Substitutions in a nanobody against a bacterial thioesterase domain-containing protein

The target is a bacterial thioesterase domain-containing protein: MLKTIAEFKRAGRVEAINTLIPYAGLVGLEAFTDEDGLVAVLRFRETNIGNPVLRAVHGGVVGALLEHAAILHLLAETDVQVVPKIINLSVDYLRSCRAADTFARGRVIRQGRRVANVRVEAWQDTPERPVAAAHAHFLLIDEGAATS

The binder starts as this nanobody: QVQLQESGGGLVQPGGSLRLSCAASGFTFSNSAMYWVRQAPEKGLEWVSTINAKGGKTYYKDSVKGRFTVSRDNAKNTLYLQMNSLKPEDAAQYYCAKTKYDIPVLPGYIPTYDYRGQGTQVTVSS

Folding the sequences together gives this model.
């Protein structure tokens, strides 16, 4: 996985990292690159509706988009030694996520030796009015590897 | 309420030209990216062209690049498609379309077209 990620990055194909994440296709997660970098997109699907009266995307699915965007940006922006593992994801749900495609962008705030912090926002119309925001922390070392 | 009305289609010989128009009302036209899409018989909708809200950025399907030109007149709330060097494979019902939300155009991203008009037929025959 990490070797393939490095190959995609050298080829200028950072959005292709998305193809290495098995659950992305199941929930409708795609990746694109614009002038400002990587953008994760959650395609709307009827199976993602959590509130049938308001026709709002389920908060757990929005959380999945935010986590996905965070890991994609971490992999794209840093040279990690192991596949990062999520420690936590703290989500602020700001607005109802309507029955439409949802966009997300992350930014690596800090990368230490053991832990990285990534800020993520999701929107449907403009990034200045996000529907949700999150802070994610990732473990950057293999706790099963020998460290003495 | 959003209303879109296409016109300017017709019958033309291969190599000929047509200019399509789309009259828009019921929304702030100058804030919305606009799309041209087309549908041939027994096929799904096919993206043809995109123009951003201010008109400065245009994108085209590879097969029409260099032959088609999208433009807009925001003072008249009108979208245009100039089609030159028409080929039989361009024959289709042409629609102008927009998304429900004003979103940035992403290269390679095909949106869900929430609104479109009734379309105008383009027929190319020798």
């Amino acid at each position: 996985m990490l070797k393939t990620i490095a190959e995609f990055k050298r080829a200028g194909r950072v959005e292709a990292i998305n193809t290495l994440i098995p659950y992305a296709g199941l929930v409708g997660l795609e990746a694109f690159t614009d002038e400002d970098g990587l953008v994760a997109v959650l395609r709307f699907r009827e199976t993602n509706i959590g509130n049938p009266v308001l026709r709002a995307v389920h908060g757990g699915v929005v959380g999945a988009l935010l986590e996905h965007a965070a890991i994609l940006h971490l992999l794209a922006e840093t040279d990690v030694q192991v596949v990062p593992k999520i420690i936590n994801l703290s989500v602020d749900y700001l607005r109802s996520c309507r029955a439409a495609d949802t966009f997300a962008r992350g930014r690596v705030i800090r990368q230490g030796r053991r832990v990285a912090n990534v800020r993520v926002e999701a929107w449907q119309d403009t990034p200045e009015r996000p529907v949700a925001a999150a802070h994610a922390h990732f473990l950057l070392i293999d706790e099963g590897a020998a460290t003495s | 309420q959003v209303q879109l009305q296409e016109s300017g289609g017709g019958l033309v010989q291969p190599g000929g030209s047509l200019r399509l128009s789309c009259a828009a009302s019921g929304f702030t036209f100058s804030n919305s990216a606009m799309y041209w899409v087309r549908q041939a018989p027994e096929k799904g909708l096919e993206w043809v062209s995109t123009i951003n809200a201010k008109g400065g950025k245009t994108y085209y399907k590879d097969s029409v690049k260099g032959r088609f030109t999208v433009s807009r007149d925001n003072a008249k709330n009108t979208l245009y498609l100039q089609m030159n060097s028409l080929k039989p494979e361009d024959a289709a019902q042409y629609y102008c379309a927009k998304t429900k939300y004003d979103i940035p155009v992403l290269p390679g991203y095909i949106p869900t077209y929430d609104y479109r008009g009734q379309g105008t037929q383009v027929t190319v025959s020798s």

The site combines target strand residues F32, V39 and F103 with polar loops. Binder CDR3 residues I103, L106 and Y109 cover the hydrophobic strands, while K57 in CDR2 forms a salt bridge with target E35. Numbering is sequential along each chain, and every substituted binder position except 57 lies in CDR3. All structures and effects on binding here are computed predictions, not laboratory measurements.

Problem. Is P104L expected to enhance or reduce affinity?

Solution. It is expected to reduce it sharply. Binder P104 only grazes target D125, yet with leucine the nanobody has no reliable placement. That contact explains little, and proline's rigidity may be what shapes the loop.

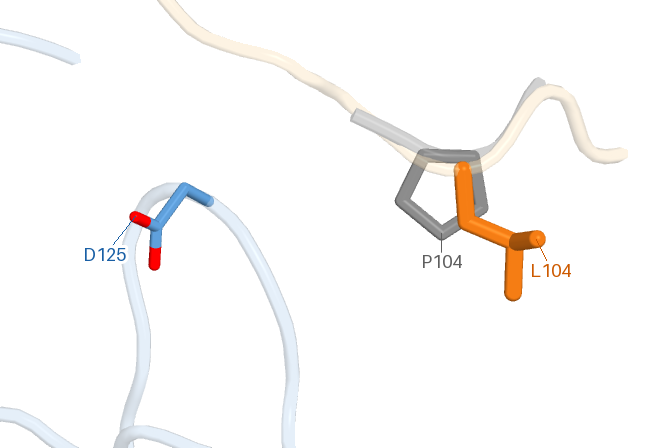
P104L is overlaid on the earlier pose near target D125, with the old side chain gray, the new one orange and target residues blue. Throughout, dashed lines are the polar contacts of just the one model drawn; the description keeps to bonds found in a majority of the models.

Problem. Can you tell me whether Y109S improves or worsens binding?

Solution. It greatly worsens predicted binding. Binder Y109 lies against target F32, R43 and F103 and hydrogen bonds to target D101. Serine is probably too small to do either job, and no convincing complex emerges.

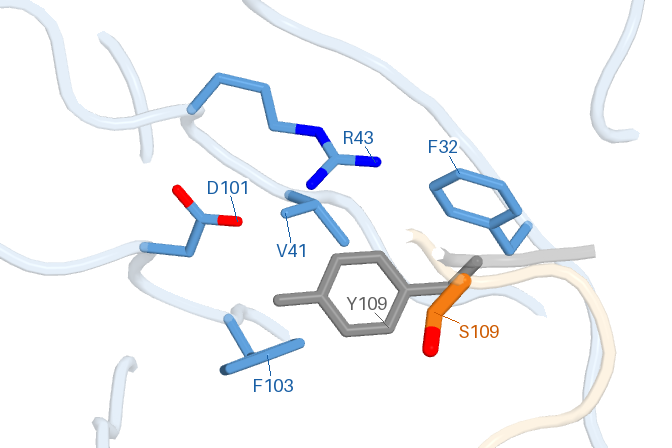
Y109S is overlaid on the earlier pose beside target F32, R43, D101 and F103.

Problem. How should I103L rank against the starting design?

Solution. Far above it in predicted binding, so it becomes the working design. Isoleucine rests on target F103, whereas leucine only brushes that ring and its surroundings. Binder P104 now meets target F103 and D125, and binder Y109 settles against target D101, although binder Y101 loses its hydrogen bond to target R98. Moving the side chain's branch point may let its neighbors fit better.

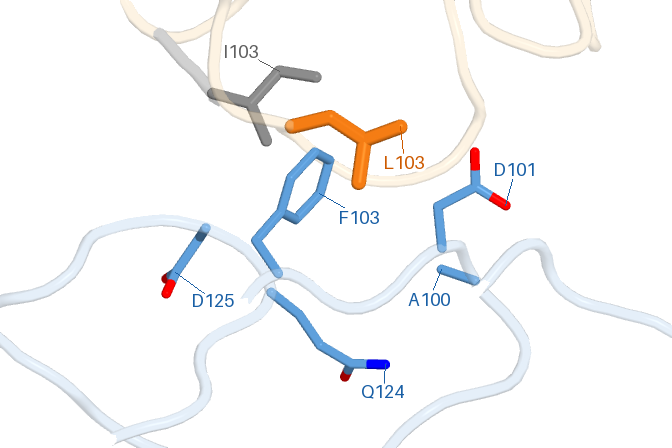
I103L is shown among target A100, D101, F103, Q124 and D125.

Problem. Is combining P104I, L106I and Y109D likely to harm binding?

Solution. Yes, severe harm is predicted, and the binding mode becomes uncertain. All three original residues contact target F103, with binder L106 also reaching target F32, D34 and V39. Aspartate plausibly suits this greasy patch poorly, but the substitutions cannot be judged separately.

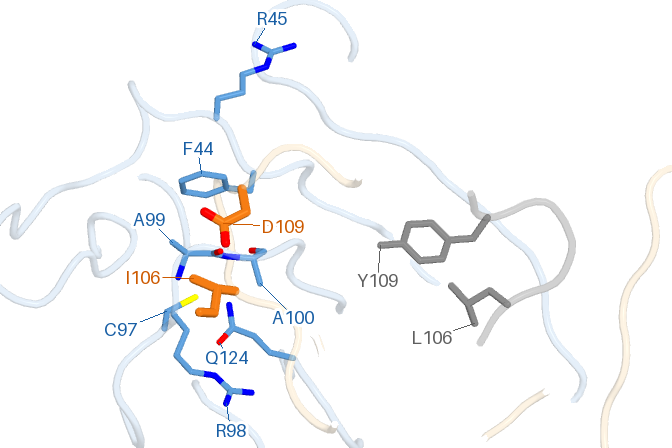
Y109D and L106I are overlaid on the earlier pose, with target F44, R98, A100 and Q124 drawn.

Problem. Are K100Q, Y101G and T112N together expected to enhance or reduce affinity?

Solution. They are expected to enhance it, and all are carried forward. Binder K100 has no stable partner, but glutamine hydrogen bonds to the backbone of target D101 and Q124 and lies against target D101 and F103. Glycine gives up tyrosine's packing with target R98 and A100, perhaps making room, while binder position 112 stays unengaged. Binder L103 replaces P104 against target F103 and D125. The new hydrogen bonds offer a plausible, unisolated explanation.

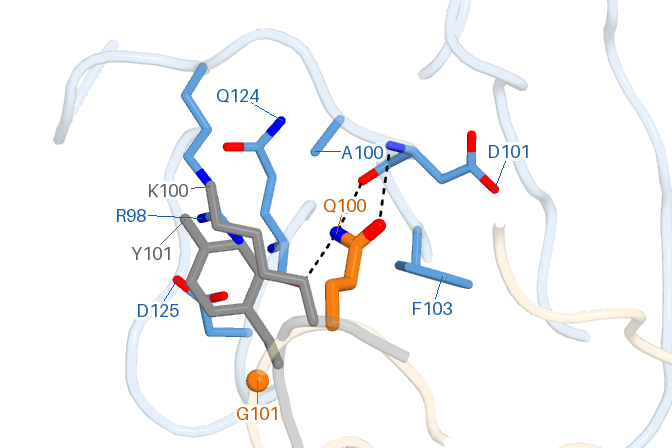
K100Q and Y101G are shown near target R98, D101, F103 and Q124, with the old binder overlaid on the new pose.

Problem. Do P104I, P107Q and Y109E together improve or worsen binding?

Solution. They make predicted binding much worse, leaving no dependable pose. In the working design, binder P104 contacts target P127, binder P107 skims target F32 to D34, and binder Y109 bonds to target D101. Losing two prolines may loosen the loop, and glutamate may repel that aspartate.

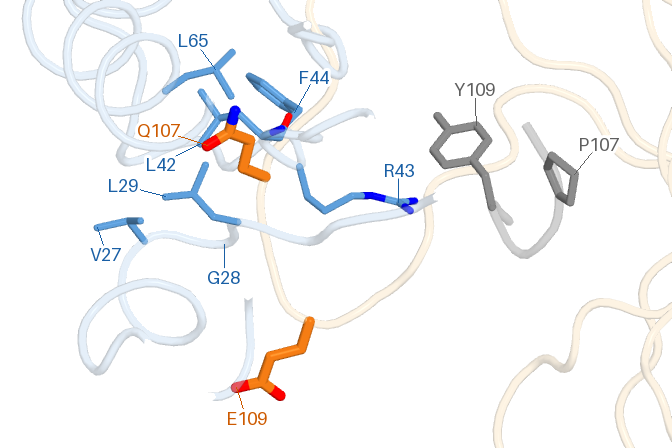
Y109E and P107Q are overlaid on the earlier pose, with target L29, L42, R43 and F44 drawn.

Problem. Where should the variant with D102I, L103Q and V105P rank against the working design?

Solution. Above it in predicted binding, and it takes over. Binder Q103 keeps leucine's packing against target F103 and D125, and trades a backbone bond to target D125 for hydrogen bonds to target W123 and the Q124 backbone. Binder position 102 retains its backbone bond to target D125, and position 105 still grazes target D34. Binder N112 now bonds to target R43 and D101. This richer polar network may explain the joint gain.

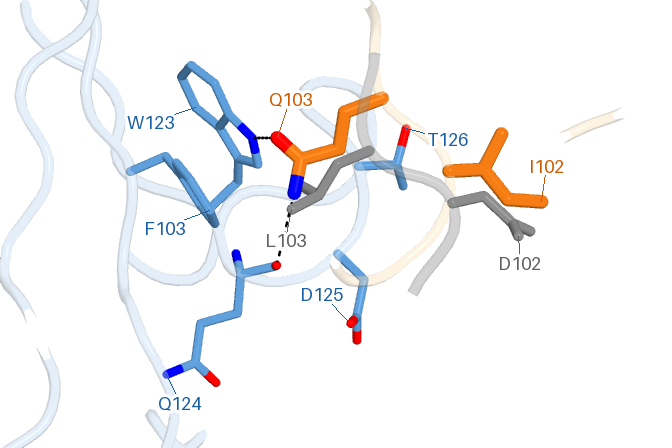
L103Q and D102I are shown with target F103, W123, Q124 and D125.

Problem. Is Y109F likely to be harmful to binding?

Solution. Yes, it is predicted to be harmful. Phenylalanine still covers target F32 and F103 but cannot hydrogen bond to target D101. The hydroxyl therefore seems useful, and the larger loss with serine suggests that the ring matters too.

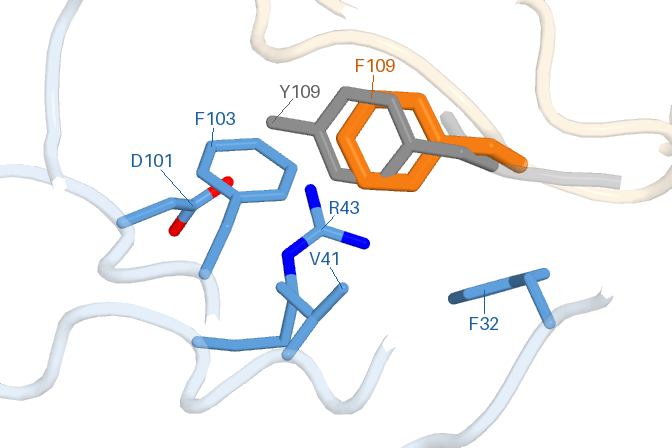
Y109F is shown beside target F32, R43, D101 and F103.

Problem. Should we expect I102V, G108Y and N112D to enhance or reduce affinity?

Solution. A large reduction is expected. Valine preserves the backbone bond to target D125, and tyrosine adds packing against target F32. However, binder D112 loses asparagine's bonds to target R43 and D101, possibly repelled by the latter, and binder Q100 loses its hydrogen bonds and packing.

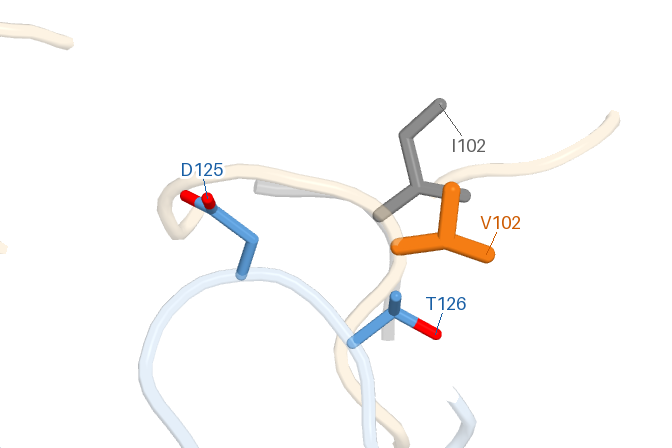
I102V is shown beside target D125 and T126.

Problem. Can you tell whether L106P, G108L and Y115M improve or worsen binding?

Solution. They worsen it greatly in the prediction, which finds no trustworthy arrangement. Binder G108 and Y115 only brush target F32 and R98, respectively, but binder L106 sits on the hydrophobic strands. Proline may sacrifice that packing, and replacing glycine may strain the loop.

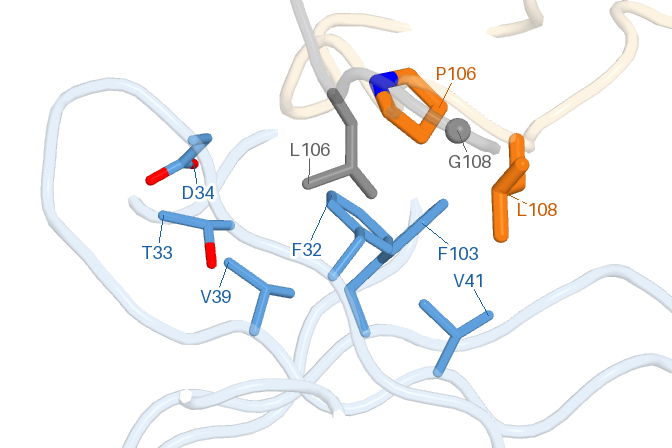
L106P and G108L are shown with target F32, D34, V39 and F103.

Problem. How should the variant with Q100H, N112Y and Y115I rank against the working design?

Solution. Below it in predicted binding. Histidine loses glutamine's bonds to the target backbone, tyrosine loses asparagine's bonds to target R43 and D101, and isoleucine finds no lasting contact. The rings apparently cannot reproduce the amides' bonding geometry.

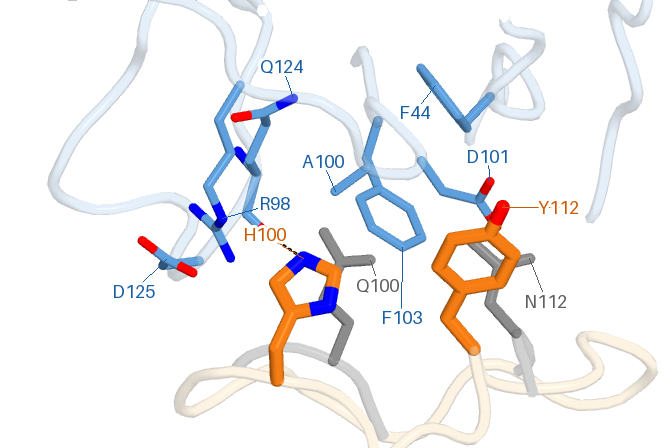
Q100H and N112Y are shown with target R98, D101, Q124 and D125.

Problem. Are K57R, Q100T and I102Y likely to harm binding?

Solution. Yes, the predicted harm is large, and the nanobody docks differently. Arginine contacts target D36 in place of lysine's salt bridge to target E35, and threonine loses glutamine's contacts. Binder Y102 gains packing with target F32, D34, F103, W123 and P127, so one well-connected residue does not guarantee a better design.

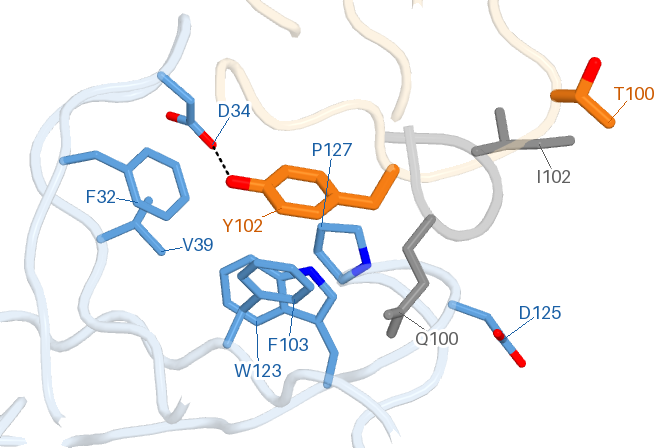
I102Y and Q100T are shown with target F32, D34, F103, W123 and P127.

Problem. Are K57L, G101A and L106V expected to enhance or reduce affinity?

Solution. They are expected to reduce it steeply. Leucine cannot form the salt bridge to target E35, and the shorter valine no longer reaches target D34 or V39. Alanine presses against target D125 while binder Q100 loses its hold, perhaps through crowding. Any of these could contribute.

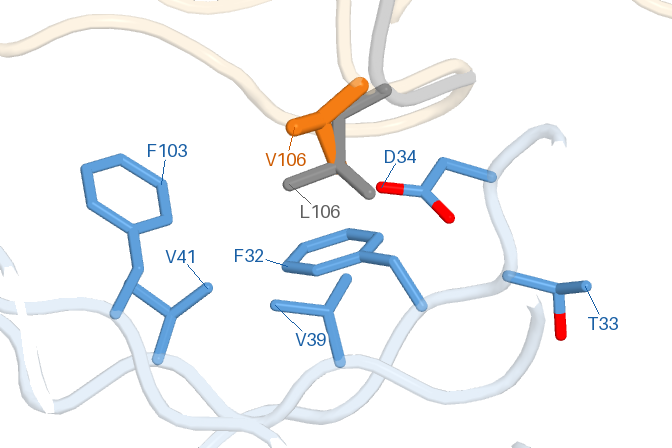
L106V is shown with target F32, D34, V39 and F103.

Problem. Do Q100K, Q103R and I110E improve or worsen binding?

Solution. Predicted binding becomes far worse, with no credible placement. Both binder glutamines hydrogen bond to the target Q124 backbone, where longer, charged side chains may fit poorly. Binder I110 bonds to target R43 through its backbone, so glutamate's part is unclear.

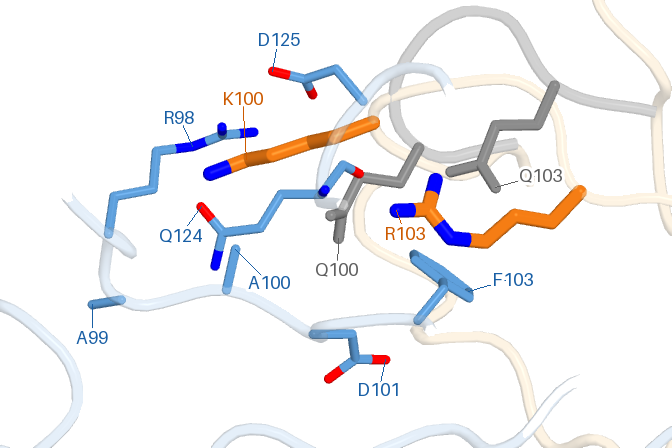
Q103R and Q100K are overlaid on the earlier pose near target D101, F103, Q124 and D125.

Problem. Where should Y115F rank against the working design?

Solution. About level in predicted binding, so tyrosine stays. It only grazes target R98, and phenylalanine makes no persistent contact, suggesting that this hydroxyl contributes little.

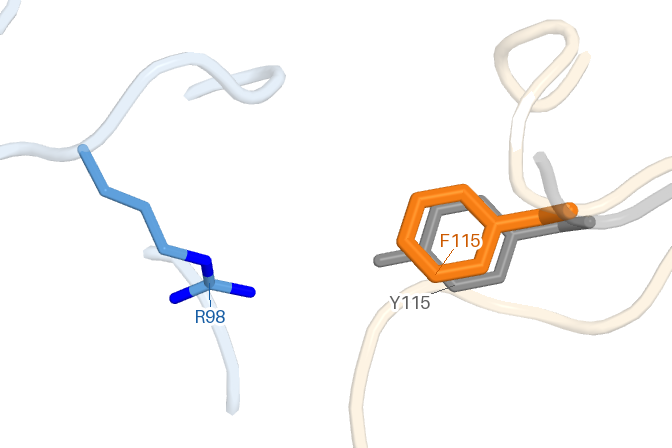
Y115F is shown near target R98.

The best design overall carries K100Q, Y101G, D102I, I103Q, V105P and T112N. Its interface is confidently modelled, and it is predicted to bind far better than the start.

Its sequence is: QVQLQESGGGLVQPGGSLRLSCAASGFTFSNSAMYWVRQAPEKGLEWVSTINAKGGKTYYKDSVKGRFTVSRDNAKNTLYLQMNSLKPEDAAQYYCAKTQGIQPPLPGYIPNYDYRGQGTQVTVSS

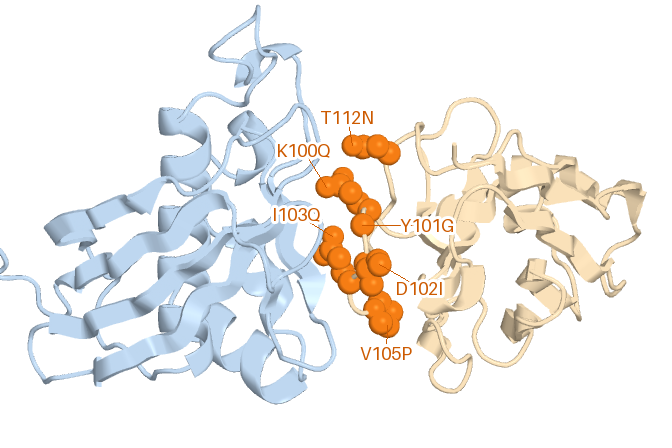
The final complex shows the target in pale blue and the binder in pale orange, with side chains that differ from the start as orange spheres.

What, then, does this target want? The predictions favor hydrophobic cover over target F32, V39 and F103, supplied by leucine at binder position 106 and tyrosine at 109, whose hydroxyl also reaches target D101. Around that patch they favor neutral amides: binder Q100 for the target D101 and Q124 backbone, binder Q103 for target W123 and Q124, and binder N112 for target R43 and D101. Binder K57 pairs with target E35, while binder positions 102 and 110 contribute through their backbones. Apart from the tyrosine, these preferences rest on combined substitutions and are less certain.

The predictions also favor keeping binder P104, and perhaps G101 and G108, probably for loop shape. They disfavor small or acidic residues at binder position 109, charges or rings in place of the amides, and extra packing that comes at the expense of the hydrogen bond network.